# Mutating a minibinder against a putative xylanase/chitin deacetylase

The target is a putative xylanase/chitin deacetylase from Bacteroidales, or possibly one domain of it.

Target sequence: MNIKELVRTGIFLVGSFLGQNRSSRVIYYHDIHGCVSYTDMSTSLDLFKRHVEVIRKAGFEIVRDIKRSKGEIQIAFDDGFRGLLDCADWLVSQRVYPTVFIPTTLIGKEGYLSESEIMRLHEMGFNIQSHGVRHKNMSALIDEELQDDLCTSKTYFERLLGKTVDSVCYPQGYYSDRVISESLKAGYQKLYISVPGEYDMDKMVKHRSFFQSLSPIQARLALHGGMDILASHYQKLHYNTLHRY

Starting 64-residue minibinder: MKLTKDEKERREKRKSERILLFFAMFPGFEKDKKFIKELENSEFDEDIIDDQIDDVFLKYYPLD

This is the structural model for those sequences.
């Protein structure tokens, strides 16, 4: 028995009891793995399979892009690790087409997707979107660097994929009102943060719930709002934070 | 700057509560041993202890 797991489950239980809704949500991971793990931030494929089962038994539809305020789950993977490609055949066989937020500076590095591998995932139906260029705290960038980070990554993926790229997810979860404003000026329409909450169809800022390594029971509780009780703590760590660790 | 027994107990309780909060927020946190060790070796100002503990956490857990 792990005290950390017991406490997490208890917090999520209280949060889910207070929430009790079927609101659509974005959930996220960094990577998944079978035999080979490229990062210690990876979820095993066996656990991820159980998350998919939990989502579907709870009556949610897994979608590329949320179109309804209730009953839909968008799954995202951050940073463009190669484990996603290793598991892609299984994902497609289950009709799971994740969103992948990729910082351009990581493309082709060891353990990360190459440009051709990104194209391959795109052709399989994955939703490739921006994670900026530098993979740095965007709130700490000066205006010129921030504008370049947002615009260059958007243009890079639009040119690569031959389609509009309308979404950005902020590296390391850091954001500010300035980062939001510059994202809108750069032409993004969906601005993903790392603070749990319901998917609000009417707002450009999109909440995400961290599902990486949750037990199946914790995942079930989180689907029903179990993580939302922690939202203010996530926001304290992410909003207007200038750290560059 | 000597701390009373009560002051030390409040700070240790706050550290414990904040550690549990971070583990609830970030499943699979792999650097928890270094994080906990740094907290044990640190002195904190009770007025800003949450901010100081958060600063230590951010050294060890890059949030993506």
């Amino acid at each position: 028995m792990n005290i950390k797991e017991l406490v997490r489950t208890g917090i999520f239980l209280v949060g889910s009891f207070l929430g009790q809704n079927r609101s659509s949500r974005v959930i996220y991971y960094h990577d998944i793995h079978g035999c080979v793990s490229y990062t210690d931030m990876s979820t095993s494929l066996d656990l991820f399979k159980r998350h998919v089962e939990v989502i579907r038994k709870a009556g949610f539809e897994i979608v590329r892009d949320i179109k309804r305020s209730k009953g839909e789950i968008q799954i995202a993977f951050d940073d463009g690790f190669r484990g996603l490609l290793d598991c892609a055949d299984w994902l497609v066989s289950q009709r799971v087409y994740p969103t992948v937020f990729i910082p351009t500076t990581l493309i082709g590095k060891e353990g990360y997707l190459s440009e051709s591998e990104i194209m391959r995932l795109h052709e399989m139906g994955f939703n490739i979107q921006s994670h900026g260029v530098r993979h740095k705290n965007m709130s700490a960038l000066i205006d010129e660097e921030l504008q370049d980070d947002l615009c260059t990554s958007k243009t890079y993926f639009e040119r690569l994929l031959g389609k509009t790229v309308d979404s950005v997810c902020y590296p390391q979860g850091y954001y500010s009102d300035r980062v939001i404003s510059e994202s809108l000026k750069a032409g993004y329409q969906k601005l993903y943060i790392s603070v749990p909450g319901e998917y609000d169809m009417d707002k450009m800022v999109k909440h995400r719930s961290f599902f990486q390594s949750l037990s199946p029971i914790q995942a079930r509780l989180a689907l029903h709002g179990g993580m939302d009780i922690l939202a203010s703590h996530y926001q304290k760590l992410h909003y207007n934070t200038l750290h560059r660790y | 700057m000597k701390l009373t027994k009560d002051e030390k107990e409040r700070r240790e309780k706050r550290k414990s509560e904040r550690i549990l909060l971070f583990f609830a927020m970030f499943p699979g946190f792999e650097k928890d041993k270094k994080f906990i060790k740094e907290l044990e070796n640190s002195e904190f100002d009770e007025d800003i202890i949450d901010d100081q503990i958060d600063d230590v956490f951010l050294k060890y857990y890059p949030l993506d």

The target site combines helical residues, including Lys4, Arg8, His233, Tyr234 and Leu237, with loops bearing His30, Met41, His135, Gln172, Tyr174, Phe210 and His243. All structures and binding outcomes here are computed, with no experiment behind them. Each mutant is made from the best binder so far, called the parent, and compared with it.

## Asp64→Phe

Q: Is Asp64→Phe predicted to enhance binding to the target?

A: No, it greatly reduces predicted binding. Asp64, at the binder's C-terminus, rests against target Gln172 and hydrogen-bonds to its backbone, although it lies near the like charge of target Asp79. Phenylalanine removes both the side-chain charge and its hydrogen-bonding ability. The mutant cannot be placed reliably on the target, so the cause is uncertain. The parent stays.

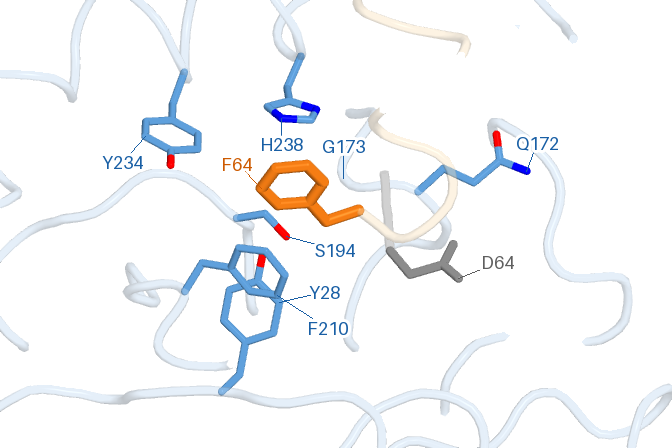
Asp64→Phe, with the old side chain gray, the new one orange, and target residues including Gln172, Phe210 and Tyr234 blue. These views use one predicted model apiece and draw its polar contacts as dashes; a bond that most other predictions lack is treated as absent in the text.

## Leu20→Arg and Asp55→Leu

Q: Is the mutant with Leu20→Arg and Asp55→Leu a poorer predicted binder than the parent?

A: Yes, far poorer, and it is dropped. Leu20 in binder helix 1 lies against target Val7, while Asp55 in helix 3 only grazes target His243. Arginine may suit a nonpolar contact badly, but without a dependable model of the complex, neither mutation can be singled out.

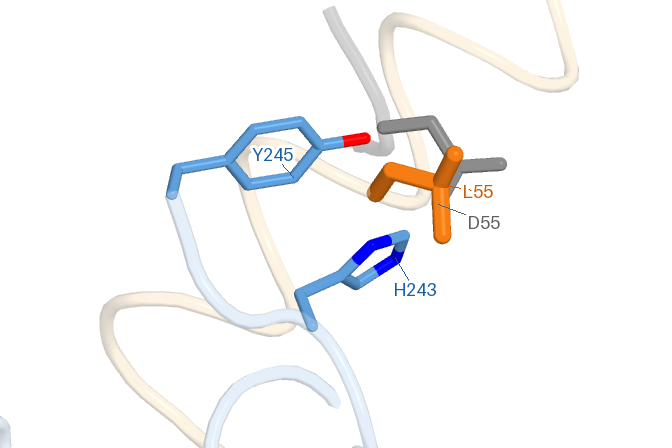
Asp55→Leu with target His243 and Tyr245.

## Asp51→Glu and Asp55→Glu

Q: With Asp51→Glu and Asp55→Glu, is predicted binding stronger or weaker?

A: Stronger, and this mutant becomes the parent. Both helix 3 residues keep their charge and grow by one methylene. Position 51 trades a salt bridge with target Lys236 for a glancing contact with target His243, while Glu55 now packs against that histidine.

Elsewhere, binder Asp54 gains hydrogen bonds to target Tyr174 and His243, and binder Phe29 meets target Phe210. Binder Arg18 is no longer near the like charge of Lys236, though binder Pro27 loses target Ser213. The binder seems to settle into a better fit, for which neither mutation alone can be credited.

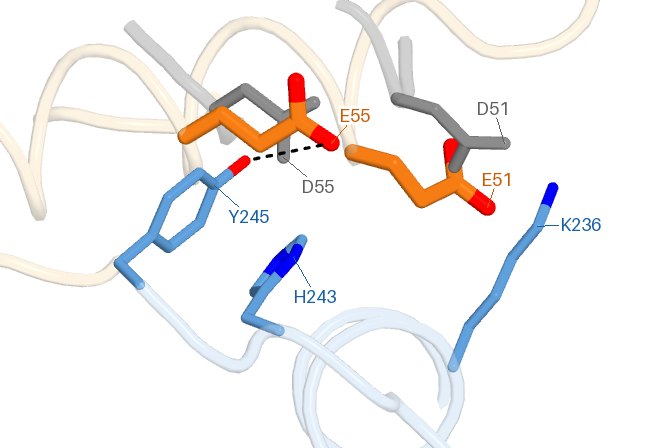
Asp51→Glu and Asp55→Glu with target Lys236, His243 and Tyr245.

## Leu63→Tyr

Q: Does Leu63→Tyr reduce predicted binding?

A: Yes, it does, so leucine stays. In the binder's tail loop, Leu63 contacts target His135, Lys136, Asn137 and Gln172. Tyrosine keeps only Gln172. Binder Phe29 also loses target Met41, and binder Leu58 loses Gln172, suggesting that the larger ring shifts its surroundings.

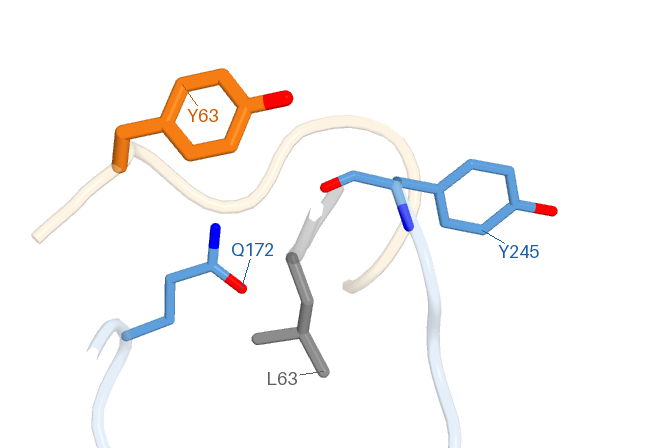
Leu63→Tyr with target Gln172 and Tyr245.

## Asp54→Phe

Q: Where does the Asp54→Phe mutant stand relative to the parent in predicted binding?

A: Far behind, and it is set aside. Asp54 in helix 3 hydrogen-bonds to target Tyr174 and His243 and lies against target Leu237. A phenyl ring cannot make those bonds, which may matter in this parent, though no trustworthy bound structure emerges to confirm it.

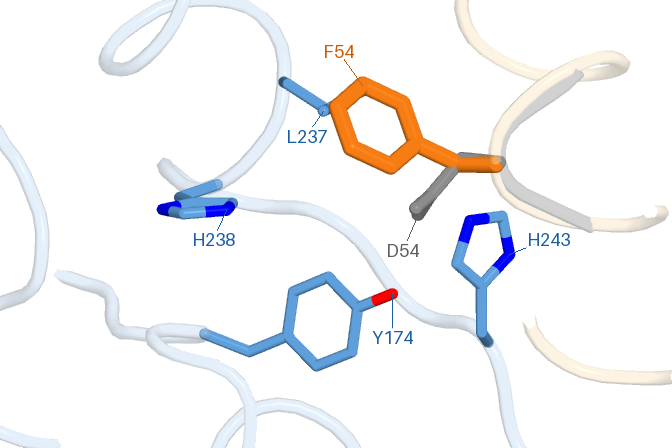
Asp54→Phe with target Tyr174, Leu237, His238 and His243.

## Ile36→Leu and Leu58→Ile

Q: How does the mutant with Ile36→Leu and Leu58→Ile stack up against the parent on modelled binding?

A: Behind it, so neither mutation is kept. Position 36 in helix 2 goes from brushing target Lys4 to packing against it. In helix 3, Leu58 reaches target Gln172, Tyr174 and His243, whereas Ile58 retains only His243. Branching nearer the backbone may spoil that fit, although the pair leaves the cause open.

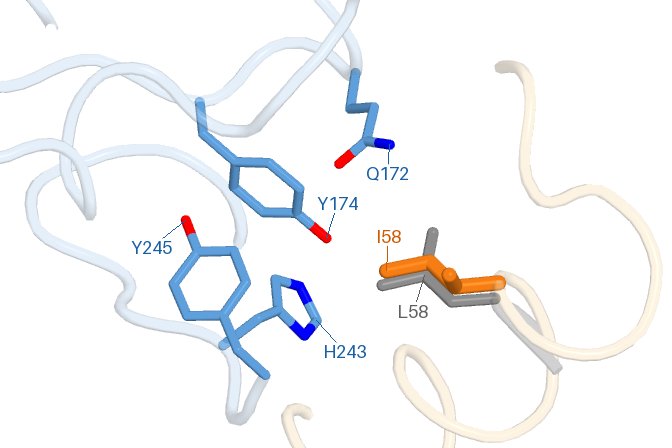
Leu58→Ile with target Gln172, Tyr174, His243 and Tyr245.

## Ile36→Arg

Q: Is Ile36→Arg expected to enhance binding?

A: No, predicted binding falls sharply, and the parent stands. Ile36 makes only slight contact with target Lys4, and the mutant has no clear placement. Arginine might repel that lysine or disturb the binder's own packing around helix 2.

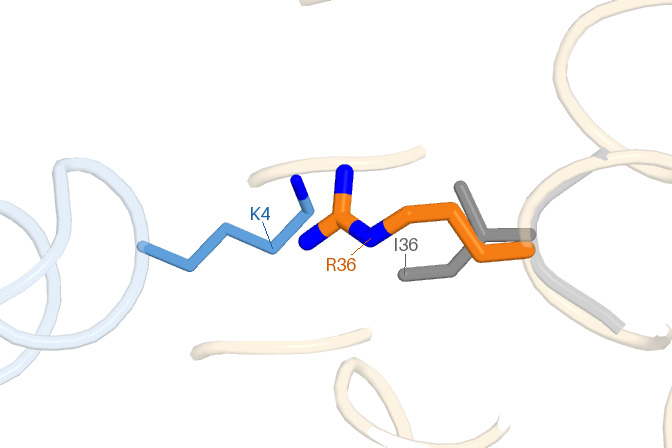
Ile36→Arg with target Lys4.

## Asp64→Phe alongside Glu51 and Glu55

Q: With binder Glu51 and Glu55 present, is the Asp64→Phe mutant a poorer predicted binder than the parent?

A: No, it is a far better one and becomes the parent. Here Asp64 merely skims target His135. Phe64 packs against target His30, Met41 and Phe210, whose rings and sulfur-bearing chain suit an aromatic partner, and forms backbone hydrogen bonds with target His135 and Gln172. Binder Tyr61 gains contact with Met41 and the backbone of binder Pro62 bonds to Gln172, while binder Leu63 gives up target Lys136 and Gln172.

The same mutation fares very badly in the starting design. The glutamates plausibly reposition the tail so that the ring can reach this patch.

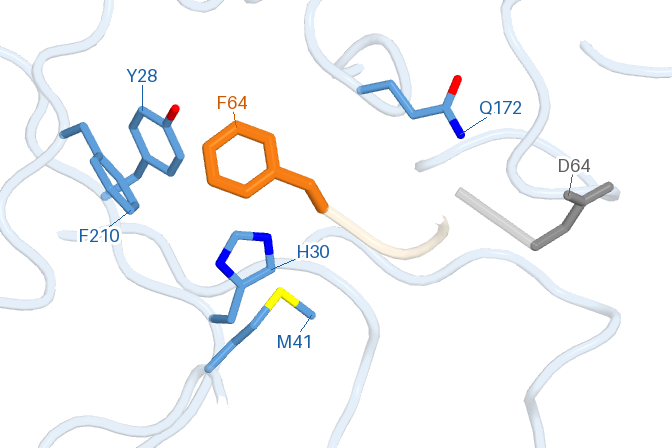
Asp64→Phe with target Tyr28, His30, Met41, Gln172 and Phe210.

## Gly28→Trp

Q: Which word fits predicted binding after Gly28→Trp: stronger or weaker?

A: Weaker, by a wide margin, so glycine stays. Gly28, in the loop after helix 1, lightly touches target Arg8 and Ser213. The mutant yields no reliable complex; the loop may lack room for an indole or need glycine's backbone freedom.

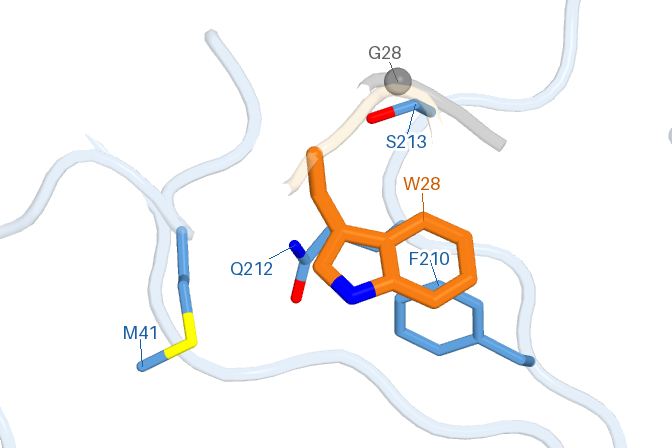
Gly28→Trp with target Met41, Phe210, Gln212 and Ser213.

## Glu55→Met and Pro62→Ser

Q: Do Glu55→Met and Pro62→Ser reduce computed binding?

A: Yes, severely, and both are discarded. Glu55 lies against target His243 and Tyr245, and the Pro62 backbone hydrogen-bonds to target Gln172. Serine could loosen the tail, and methionine removes a charge beside polar rings. The mutant's position is too uncertain to separate these possibilities.

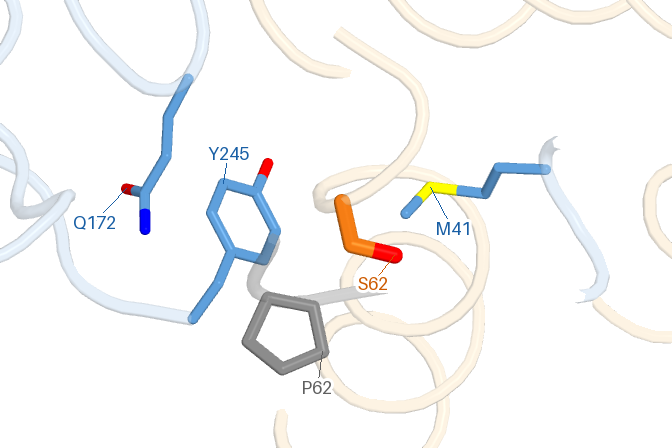
Pro62→Ser with target Met41, Gln172 and Tyr245.

## Phe23→Tyr and Leu63→Met

Q: Where do Phe23→Tyr and Leu63→Met leave predicted binding relative to the parent?

A: Far behind, so the parent is unchanged. Phe23 in helix 1 packs against target Lys4, and its backbone bonds to target Arg8. Leu63 both touches target His135 and bonds to it through the backbone. With no credible arrangement for the mutant, contacts cannot assign the blame.

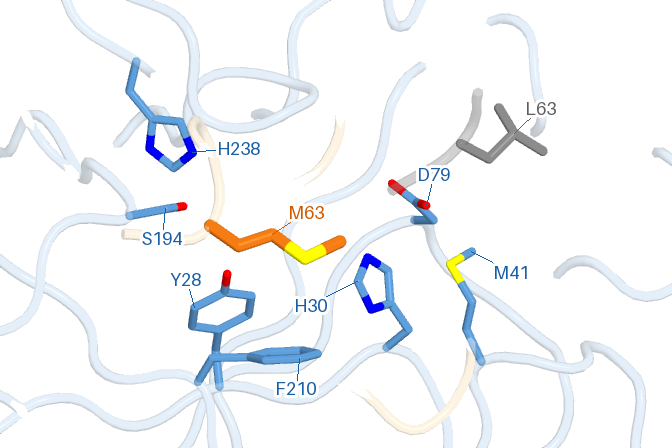
Leu63→Met with target residues including His30, Met41, Asp79 and Phe210.

## Gly28→Asp

Q: How does the Gly28→Asp mutant compare with the parent on predicted binding?

A: Far behind it, and glycine again stays. Gly28 grazes target Arg8, a possible partner for a carboxylate, yet the mutant finds no convincing fit. Since aspartate and tryptophan both fare badly, tight space or backbone geometry is a likelier constraint than charge.

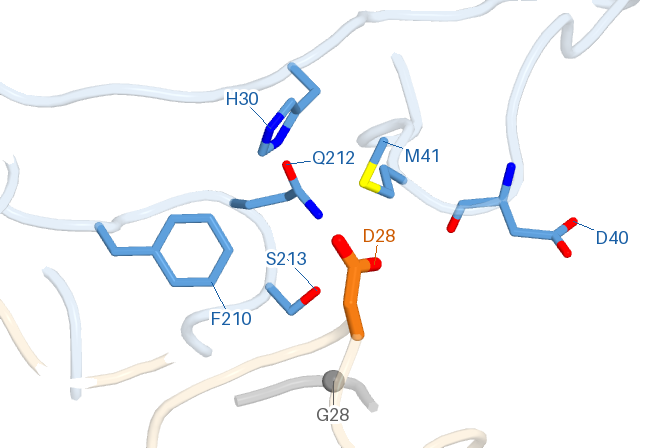
Gly28→Asp with target residues including Asp40, Met41, Phe210 and Ser213.

## Phe23→Tyr

Q: Does Phe23→Tyr alone enhance predicted binding?

A: No, it reduces it greatly and is rejected. An added hydroxyl on the ring beside target Lys4 is enough to leave the complex poorly defined, perhaps because a polar group is costly to bury there. This mutation could account for the earlier loss with Leu63→Met, whose own effect remains unknown.

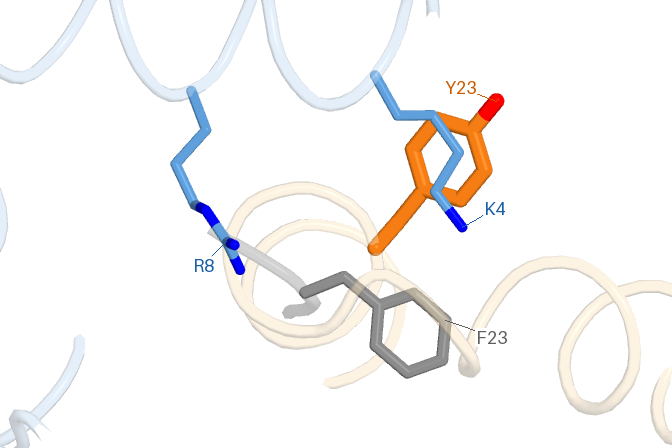
Phe23→Tyr with target Lys4 and Arg8.

## Asp54→Phe and Leu63→Lys

Q: Is the mutant with Asp54→Phe and Leu63→Lys a poorer predicted binder than the parent?

A: No, it is about equivalent, and the parent is retained. Phe54 loses the hydrogen bonds to target Tyr174 and His243 but packs against target Tyr174, Leu237 and His238. Lys63 preserves the contacts with target His135 and reaches target Leu106, while binder Phe29 loses target Met41.

New packing may offset the lost bonds. Asp54→Phe alone is very damaging in an earlier parent, so its tolerance here could reflect binder Lys63, Phe64 or both.

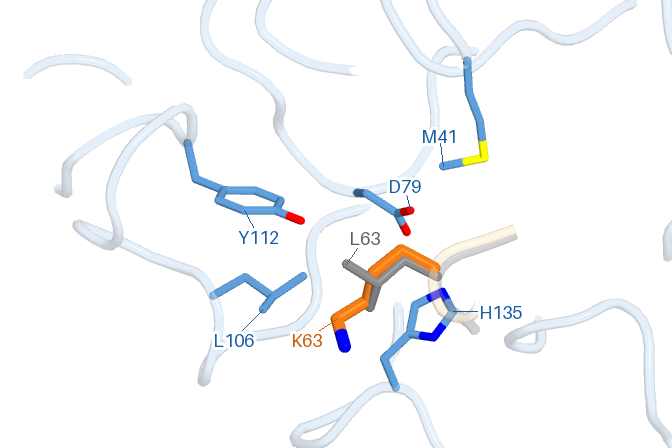
Leu63→Lys with target Met41, Asp79, Leu106, Tyr112 and His135.

## Leu58→Thr and Phe64→Leu

Q: Is modelled binding stronger or weaker with Leu58→Thr and Phe64→Leu?

A: Weaker, so neither is carried forward. Leu58 packs against target Gln172, Tyr174 and Tyr245; threonine keeps Tyr245 and hydrogen-bonds to Tyr174. Leu64 retains its backbone bonds and target Met41 but loses target His30 and Phe210. Binder Ala24 gains contact with target Arg8, while binder Leu63 loses its bond to target His135. The smaller side chains probably fill the site less well, though their shares of the loss are unknown.

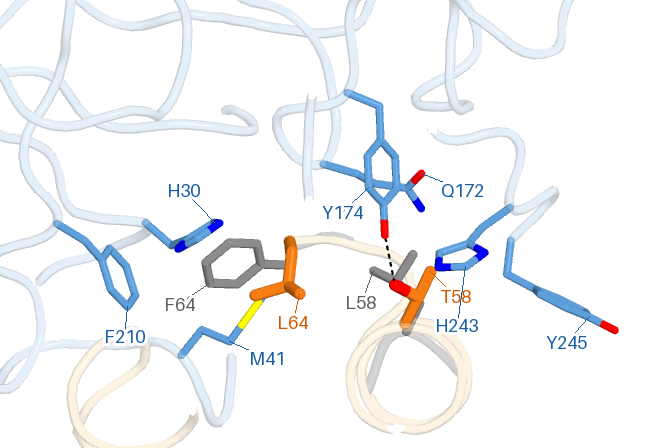
Leu58→Thr and Phe64→Leu with target residues including His30, Met41, Tyr174, Phe210 and Tyr245.

## The resulting design

The best design overall carries Asp51→Glu, Asp55→Glu and Asp64→Phe. Its interface is confidently modelled, and its predicted binding is far better than that of the start.

Final sequence: MKLTKDEKERREKRKSERILLFFAMFPGFEKDKKFIKELENSEFDEDIIDEQIDEVFLKYYPLF

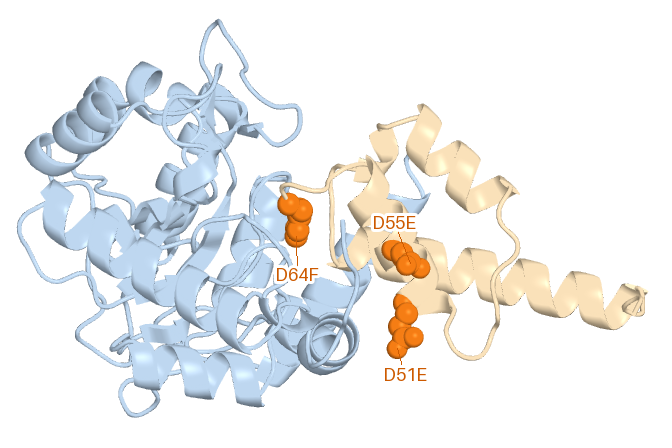
The whole final complex, with the target pale blue, the binder pale orange and the side chains that differ from the start as orange spheres.

## What this target wants from a binder

The predictions favor phenylalanine at binder position 64, against target His30, Met41 and Phe210, with the tail's backbone bonded to target His135 and Gln172. That benefit appears with the binder's Glu51 and Glu55 pair in place and reverses without it.

In helix 3, they favor Glu55 against target His243 and Tyr245, and leucine at 58 across target Gln172, Tyr174 and Tyr245. Binder Asp54 supplies hydrogen bonds to target Tyr174 and His243, although phenylalanine is tolerated there alongside binder Lys63 and Phe64.

Helix 1 and its following loop provide a largely nonpolar face. Binder Phe23 meets target Lys4, while binder Met25, Phe26, Pro27 and Phe29, none of them varied, cover a surface including target Phe210, Tyr234 and Leu237. Binder Glu30 adds a salt bridge to target Arg8.

The predictions argue against tyrosine at binder position 23 or 63, tryptophan or aspartate in place of Gly28, and arginine at 36. The evidence against Arg20, Leu36, Leu55, Met55, Ile58, Thr58, Ser62 and Leu64 in the binder is less direct, because each appears only in a double mutant.